The target was toluene monooxygenase from a Rhodocyclaceae bacterium.

Target sequence: MSAFPFISNFQGDFLLQLVVSDVNANMDEVAESAAYHSVGRRVAPQPGKIVRVRKAGEADFFPRQLKVADSGLKPMDCLEFIFANPE

Starting nanobody, numbered sequentially along the chain: QVQLVESGGGLVQPRGSLRLSCAASGFTFPIYKFSWYRQAPGKEREMVSTIYALSGNINYSDSVKGRFTISRDNAKNTVYLHMNSLKPEDTAVYYCNAKDFSGDPWGQGTQVTVSS

The two are predicted to dock like this:
């Protein structure tokens, strides 16, 4: 178990959240961890959508199966979480 | 205590369809991840599909992608596996698995048999 802390900038949330995940988590798992702190709290669920992950300030989303350990992310990086249409 | 009850298994002809159900009850925290696994005789249990509760993200194994669809009914705390275009190699016991903070419960399994 290797903790990976990050700053969650979740679409629709007015608060940034410190979230802890695992370096072995893939981006779907990172998205679920972030959603736990935002969705159903300050952010309404969006049925029919999925949540994609990108580094703050970058345009491209990470592949969903990419692990944190393989992503080049550093602890305390800010990640954006965006509702998107399924593929 | 958390209980998972699978249903919907049976005998079906090739290219047929089945819908499996997994009803969850007795949990203290929301289940954040439901998965379907299957185990054919003489093989290891393998992941079939996963659905996440809050993000809505879904994953399928390559062997079922395009043929199986996982869905979730939050009002009933039930997860479904819609299986289409069934093949003899889909014959297995299908297990529902849920993940929350208290444990990693499994259902009893439901047999799916596709006649060859």
């Amino acid at each position: 178990m290797s903790a990976f802390p990050f700053i969650s900038n979740f679409q629709g949330d007015f608060l940034l959240q410190l979230v802890v995940s695992d370096v072995n988590a893939n981006m779907d798992e990172v998205a679920e961890s972030a959603a736990y702190h935002s969705v159903g709290r300050r952010v309404a669920p969006q049925p029919g959508k999925i949540v994609r992950v990108r580094k703050a300030g970058e345009a491209d989303f990470f592949p969903r199966q990419l692990k944190v350990a393989d992503s080049g992310l550093k602890p305390m990086d800010c990640l954006e979480f965006i509702f998107a249409n399924p593929e | 205590q958390v209980q998972l009850v699978e249903s919907g298994g049976g005998l079906v002809q090739p290219r047929g369809s089945l819908r499996l159900s997994c009803a969850a009850s007795g949990f203290t925290f929301p289940i954040y991840k439901f998965s379907w696994y299957r185990q054919a005789p003489g093989k290891e249990r393998e992941m079939v599909s996963t659905i996440y509760a809050l993000s809505g993200n879904i994953n399928y194994s390559d062997s079922v992608k395009g043929r199986f669809t996982i869905s979730r009914d939050n009002a009933k705390n039930t997860v479904y596996l819609h299986m289409n275009s069934l093949k003899p190699e889909d014959t297995a016991v299908y297990y529902c698995n849920a993940k929350d903070f208290s444990g990693d419960p499994w259902g009893q399994g439901t047999q799916v048999t596709v006649s060859s």

All structures and binding effects described here were inferred by computation, and none was observed experimentally.

## Candidate 1: positions 32 and 101

Substituting Y to L at position 32 in CDR1 and F to L at position 101 in CDR3 gave a predicted loss. Binder Y32 had grazed target E32, and binder F101 had rested against target Y36. The variant could not be placed reliably, and neither substitution could be blamed alone.

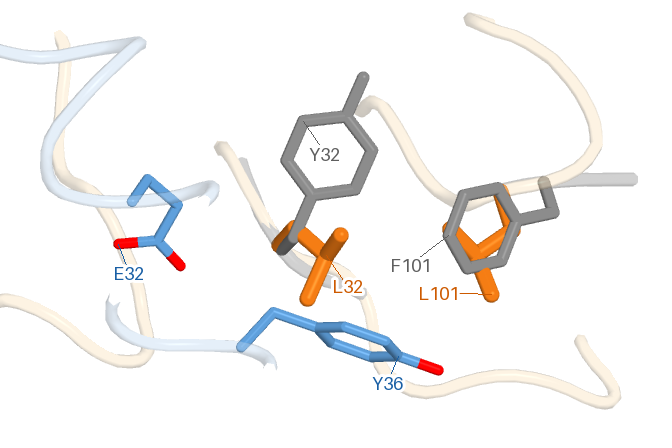
Y to L at position 32 and F to L at position 101 near target E32 and Y36, with old side chains gray, new ones orange and target residues blue. Throughout, dashed lines are the polar contacts of just the one model drawn; the text goes by what most predictions agree on, which may be fewer bonds.

## Candidate 2: position 57

With N to Y at position 57 in CDR2, computed binding went down. Binder N57 had hydrogen-bonded to target D28 and the backbone of target V51. No dependable complex emerged, perhaps because a bulky ring could not reproduce the small amide's bridge.

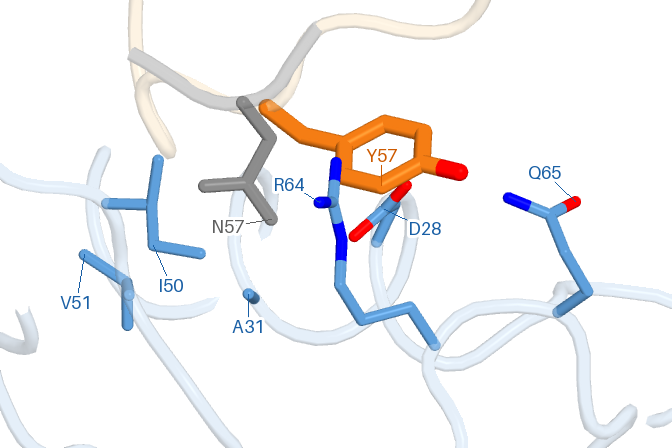
N to Y at position 57, overlaid on the parent's pose near target D28, I50 and V51.

## Candidate 3: position 52

Y to H at position 52 in CDR2 brought a predicted loss. Binder Y52 had lain against D28, E29 and E32 on a target helix. Histidine's smaller ring may have covered that surface poorly, though the variant's placement was too uncertain to tell.

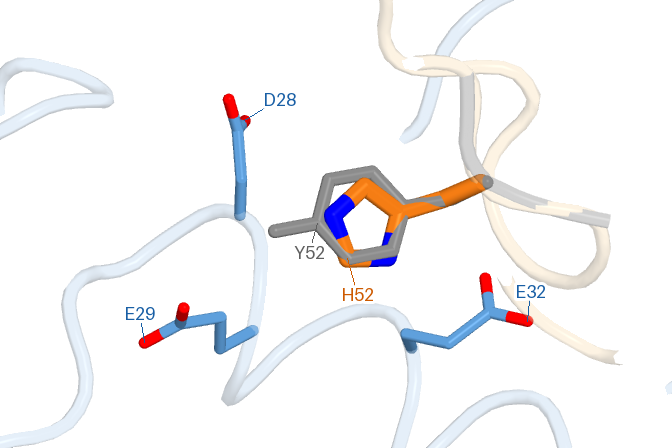
Y to H at position 52, overlaid on the parent's pose beside target D28, E29 and E32.

## Candidate 4: positions 52 and 59

Computed binding fell with Y to I at position 52 and N to S at position 59. This removed the ring lying along the target helix and shortened a CDR2 side chain that only brushed target Q65. No clear binding mode remained, and the two effects could not be separated.

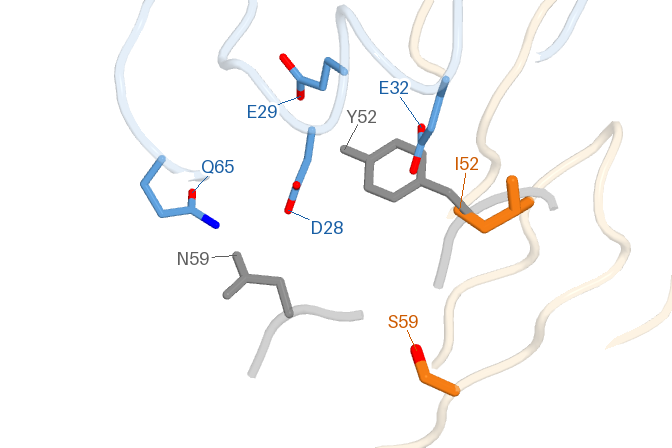
Y to I at position 52 and N to S at position 59, with target D28, E29, E32 and Q65.

## Candidate 5: position 54

L to K at position 54 in CDR2 produced a predicted loss. Binder L54 had nestled against target E32, A35 and Y36, with its backbone hydrogen-bonded to E32. The lysine variant found no convincing fit, suggesting that this largely nonpolar patch disfavored a charge, despite the nearby acid.

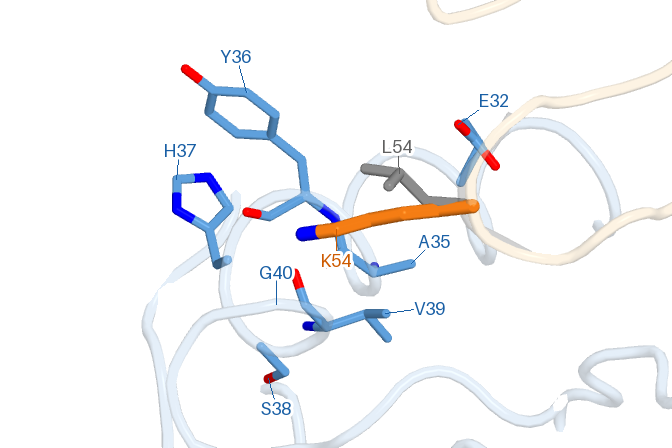
L to K at position 54, overlaid on the parent's pose near target E32, A35 and Y36.

## Candidate 6: positions 57 and 101

Combining N to Y at position 57 with F to Y at position 101 sent computed binding down, with no trustworthy pose. Tyrosine at binder position 57 had already been unfavorable alone, so this said little about adding a hydroxyl to the ring facing target Y36.

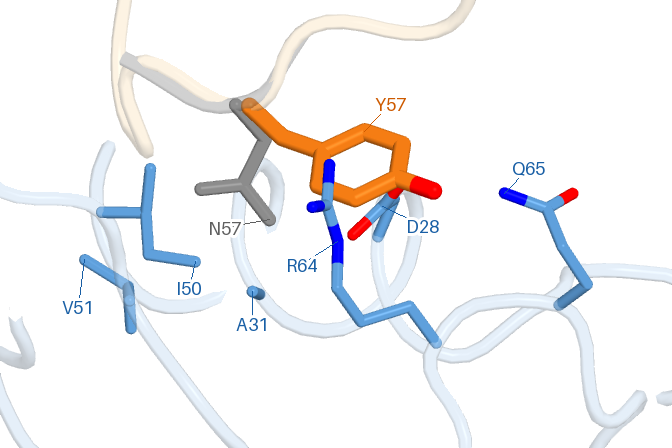
N to Y at position 57, overlaid on the parent's pose near target D28, V51 and R64.

## Candidate 7: positions 52 and 57

A predicted loss followed Y to N at position 52 together with N to E at position 57. The complex was left undefined. Glutamate could no longer donate side-chain hydrogen bonds and might have repelled target D28, but the ring at binder position 52 was also gone.

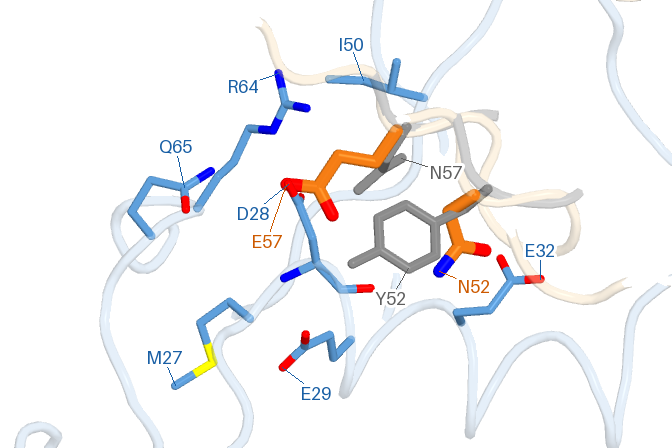
Y to N at position 52 and N to E at position 57, overlaid on the parent's pose near target D28, E29 and E32.

## Candidate 8: position 52

On its own, Y to N at position 52 also lowered computed binding and left the docking uncertain. As with histidine, a smaller polar group apparently could not replace tyrosine's broad contact with target D28, E29 and E32.

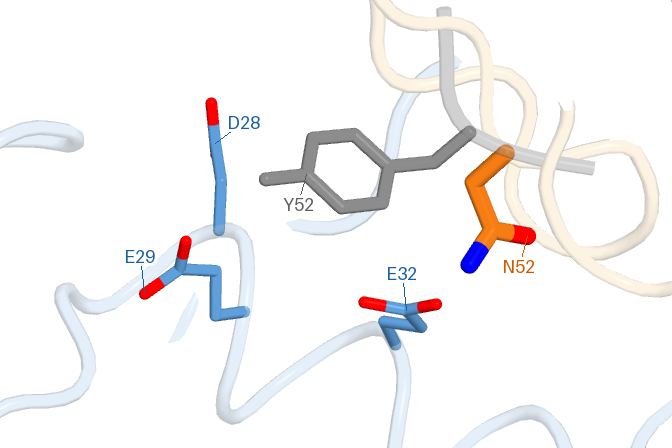
Y to N at position 52, beside target D28, E29 and E32.

## Candidate 9: positions 53 and 57

A to F at position 53 in CDR2, paired with N to M at position 57, gave a predicted loss. Binder A53 had bonded to target E32 through its backbone. Methionine lacked the amide that reached target D28 and V51, a plausible cause, but without a credible pose the phenylalanine's role stayed unknown.

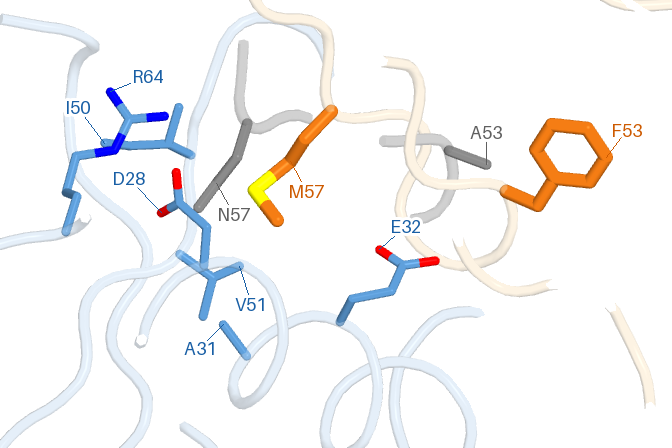
A to F at position 53 and N to M at position 57, with target D28, E32 and V51.

## Candidate 10: position 54

L to A at position 54 delivered a large predicted gain, and this design replaced the starting nanobody as the parent sequence. Binder A54 kept the backbone hydrogen bond to target E32 and still touched A35 and Y36, but no longer leaned on E32. Elsewhere, binder N57 lost its packing with target D28, and binder F101 with target Y36. These contacts did not explain the gain.

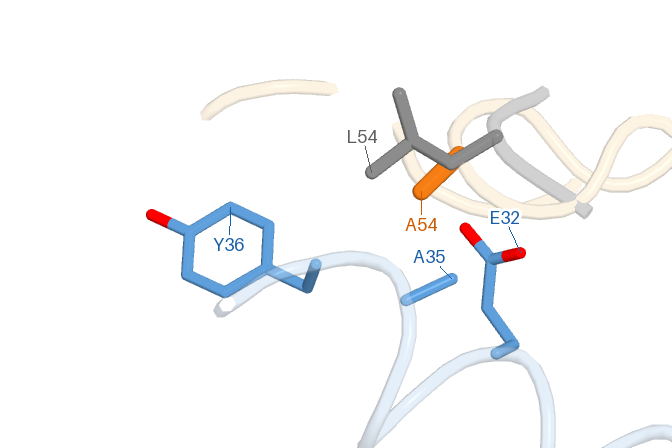
L to A at position 54, against target E32, A35 and Y36.

## Candidate 11: positions 32 and 54

Computed binding went up with Y to L at position 32 and A to F at position 54, and both were carried forward. Binder L32 met target Y36, whereas the parent's tyrosine had sat against target E32. Binder F54 retained the backbone bond and spread across target E32, A35 and Y36.

Added nonpolar contact may have helped, though neither substitution was isolated. Since leucine had touched the same residues as F54, side-chain size alone did not account for the results at position 54.

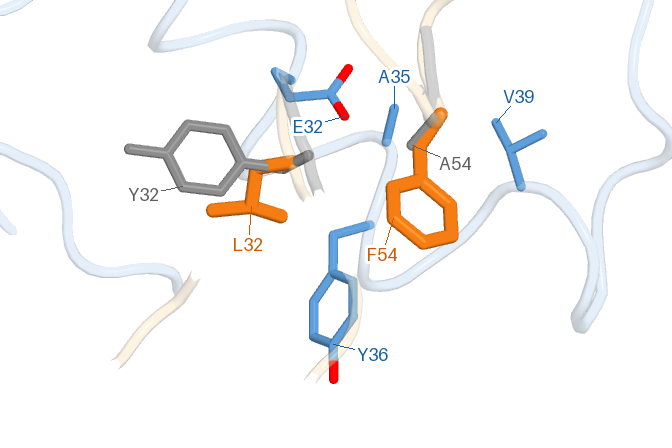
Y to L at position 32 and A to F at position 54, near target E32, A35 and Y36.

## Candidate 12: position 55

S to A at position 55 in CDR2 yielded a predicted gain and became part of the parent sequence. The binder gave up serine's side-chain hydrogen bond to target E32 but kept the backbone one. Alanine tucked against target A31 as well as V51, so a methyl group seemed to suit this nonpolar spot better than a hydroxyl. Binder N59 also gained a hydrogen bond to target D28.

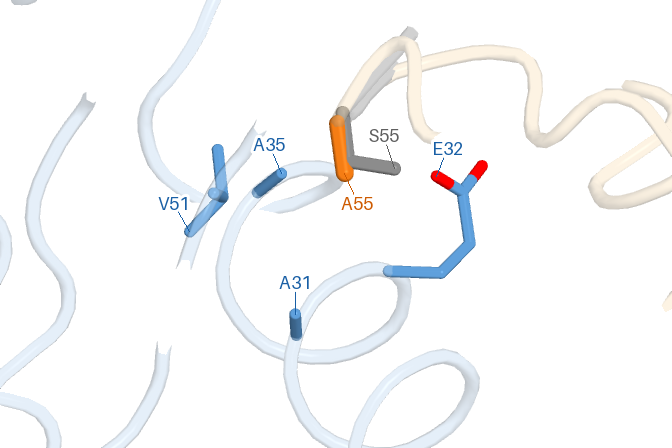
S to A at position 55, among target A31, E32 and V51.

## Candidate 13: positions 32 and 55

L to V at position 32 with A to P at position 55 caused a large predicted loss, and no reliable complex was found. Proline lacks a backbone NH, so it could not have donated the hydrogen bond that binder A55 made to target E32. That was a likely cause, although the shorter valine may also have missed target Y36.

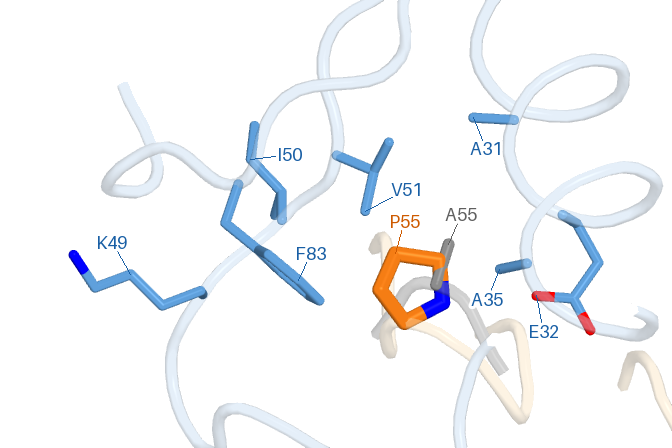
A to P at position 55, near target A31, E32 and V51.

## Candidate 14: position 57

Computed binding dropped sharply with N to A at position 57. Binder A57 still touched target D28, but the hydrogen bonds to D28 and the V51 backbone disappeared, as did contact with target I50. Binder A55 picked up packing with target E32 and a backbone bond to V51, which evidently did not compensate. The amide itself appeared to matter, consistent with every earlier replacement here.

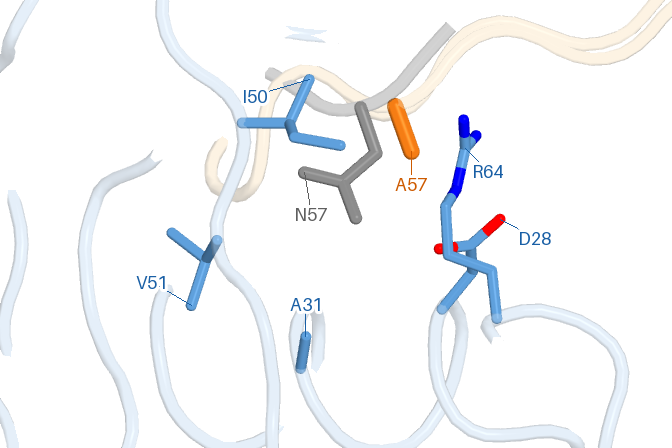
N to A at position 57, with target D28, I50 and V51.

## Candidate 15: position 56

G to E at position 56 in CDR2 led to a large predicted loss. Binder G56 had only skimmed target E32, K49 and I50. Glutamate extended that faint contact to target Q46, P47 and G48 without forming a salt bridge to K49. The contacts gave no clear explanation, but the loop may have needed glycine's backbone freedom.

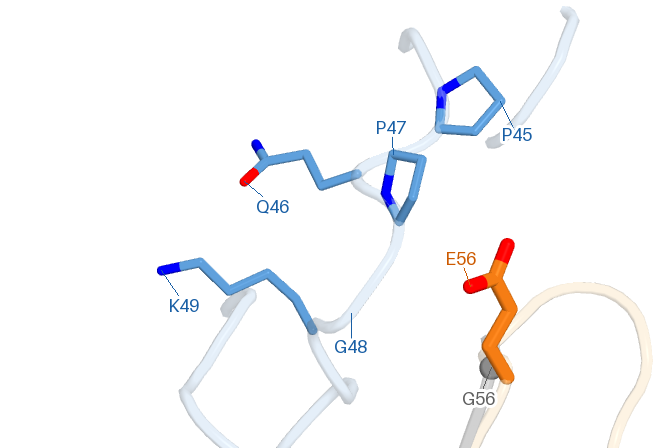
G to E at position 56, beside target P45 through K49.

## Candidate 16: positions 58 and 59

I to D at position 58 and N to R at position 59, both in CDR2, sent computed binding far down. Binder D58 preserved the backbone bond to target R64. In the parent, binder N59 had hydrogen-bonded to target D28, R64 and Q65, whereas arginine engaged only Q65. Binder L32 also lost touch with target Y36. The thinner network may have contributed, but either substitution could have been responsible.

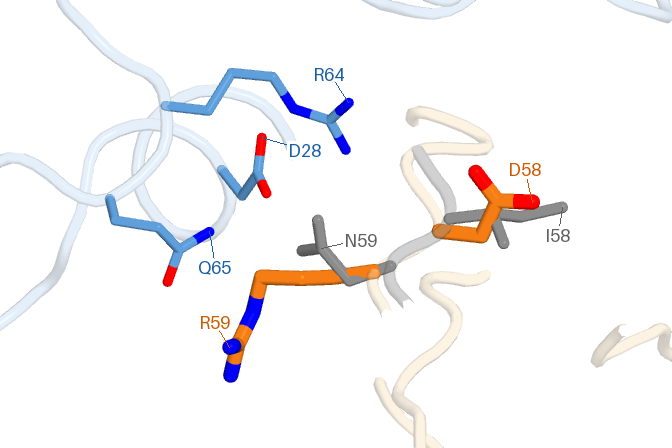
I to D at position 58 and N to R at position 59, near target D28, R64 and Q65.

## Candidate 17: positions 33 and 53

K to R at position 33 in CDR1 and A to R at position 53 gave a predicted gain, and both were kept. Binder K33 had formed a salt bridge with target E29, while R33 made no persistent contact. Binder R53 simply maintained the backbone bond to target E32.

Binder L32 lost contact with target Y36, and binder N59 lost its bonds to target D28 and Q65. Extra positive charge near the acidic helix might have helped, but the contacts did not explain the result.

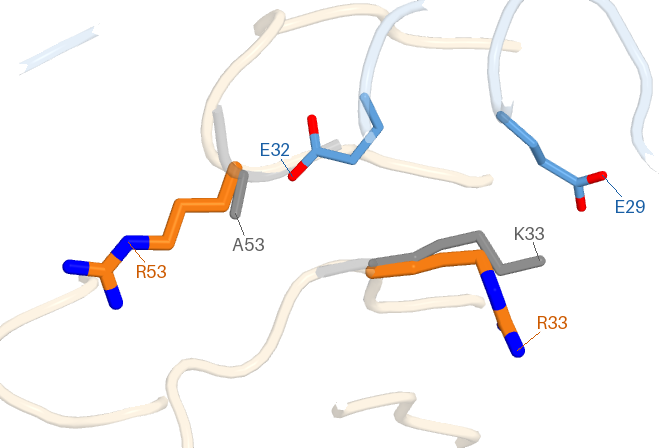
K to R at position 33 and A to R at position 53, near target E29 and E32.

## The resulting design

Candidate 17 was the best overall, with a confidently modelled interface and a large predicted gain over the start. It carried L32, R33, R53, F54 and A55.

Final sequence: QVQLVESGGGLVQPRGSLRLSCAASGFTFPILRFSWYRQAPGKEREMVSTIYRFAGNINYSDSVKGRFTISRDNAKNTVYLHMNSLKPEDTAVYYCNAKDFSGDPWGQGTQVTVSS

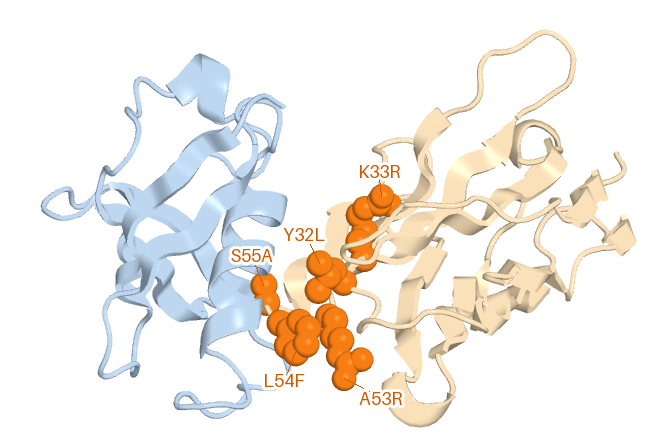
The whole final complex, with the target pale blue, the binder pale orange and side chains differing from the start as orange spheres.

## What the predictions favored

CDR2 carried most of the interface. The predictions favored a loop whose backbone at positions 53 to 55 hydrogen-bonded to target E32, and at position 58 to target R64. They favored binder Y52 lying across target D28, E29 and E32, and the amide of binder N57 bridging target D28 and the V51 backbone.

Nonpolar side chains suited the neighboring patches: alanine or phenylalanine at binder position 54 against target A35 and Y36, and alanine at position 55 against target A31 and V51. In the final model, binder L32 added contact with target E32, and binder F101 with target Y36. Arginines at binder positions 33 and 53 were supported only as a pair.

The predictions argued against replacing binder Y52 or N57, and against lysine at position 54 or glutamate in place of G56. Proline at position 55 and charged residues at 58 and 59 also looked worth avoiding, although those were tested only in combinations.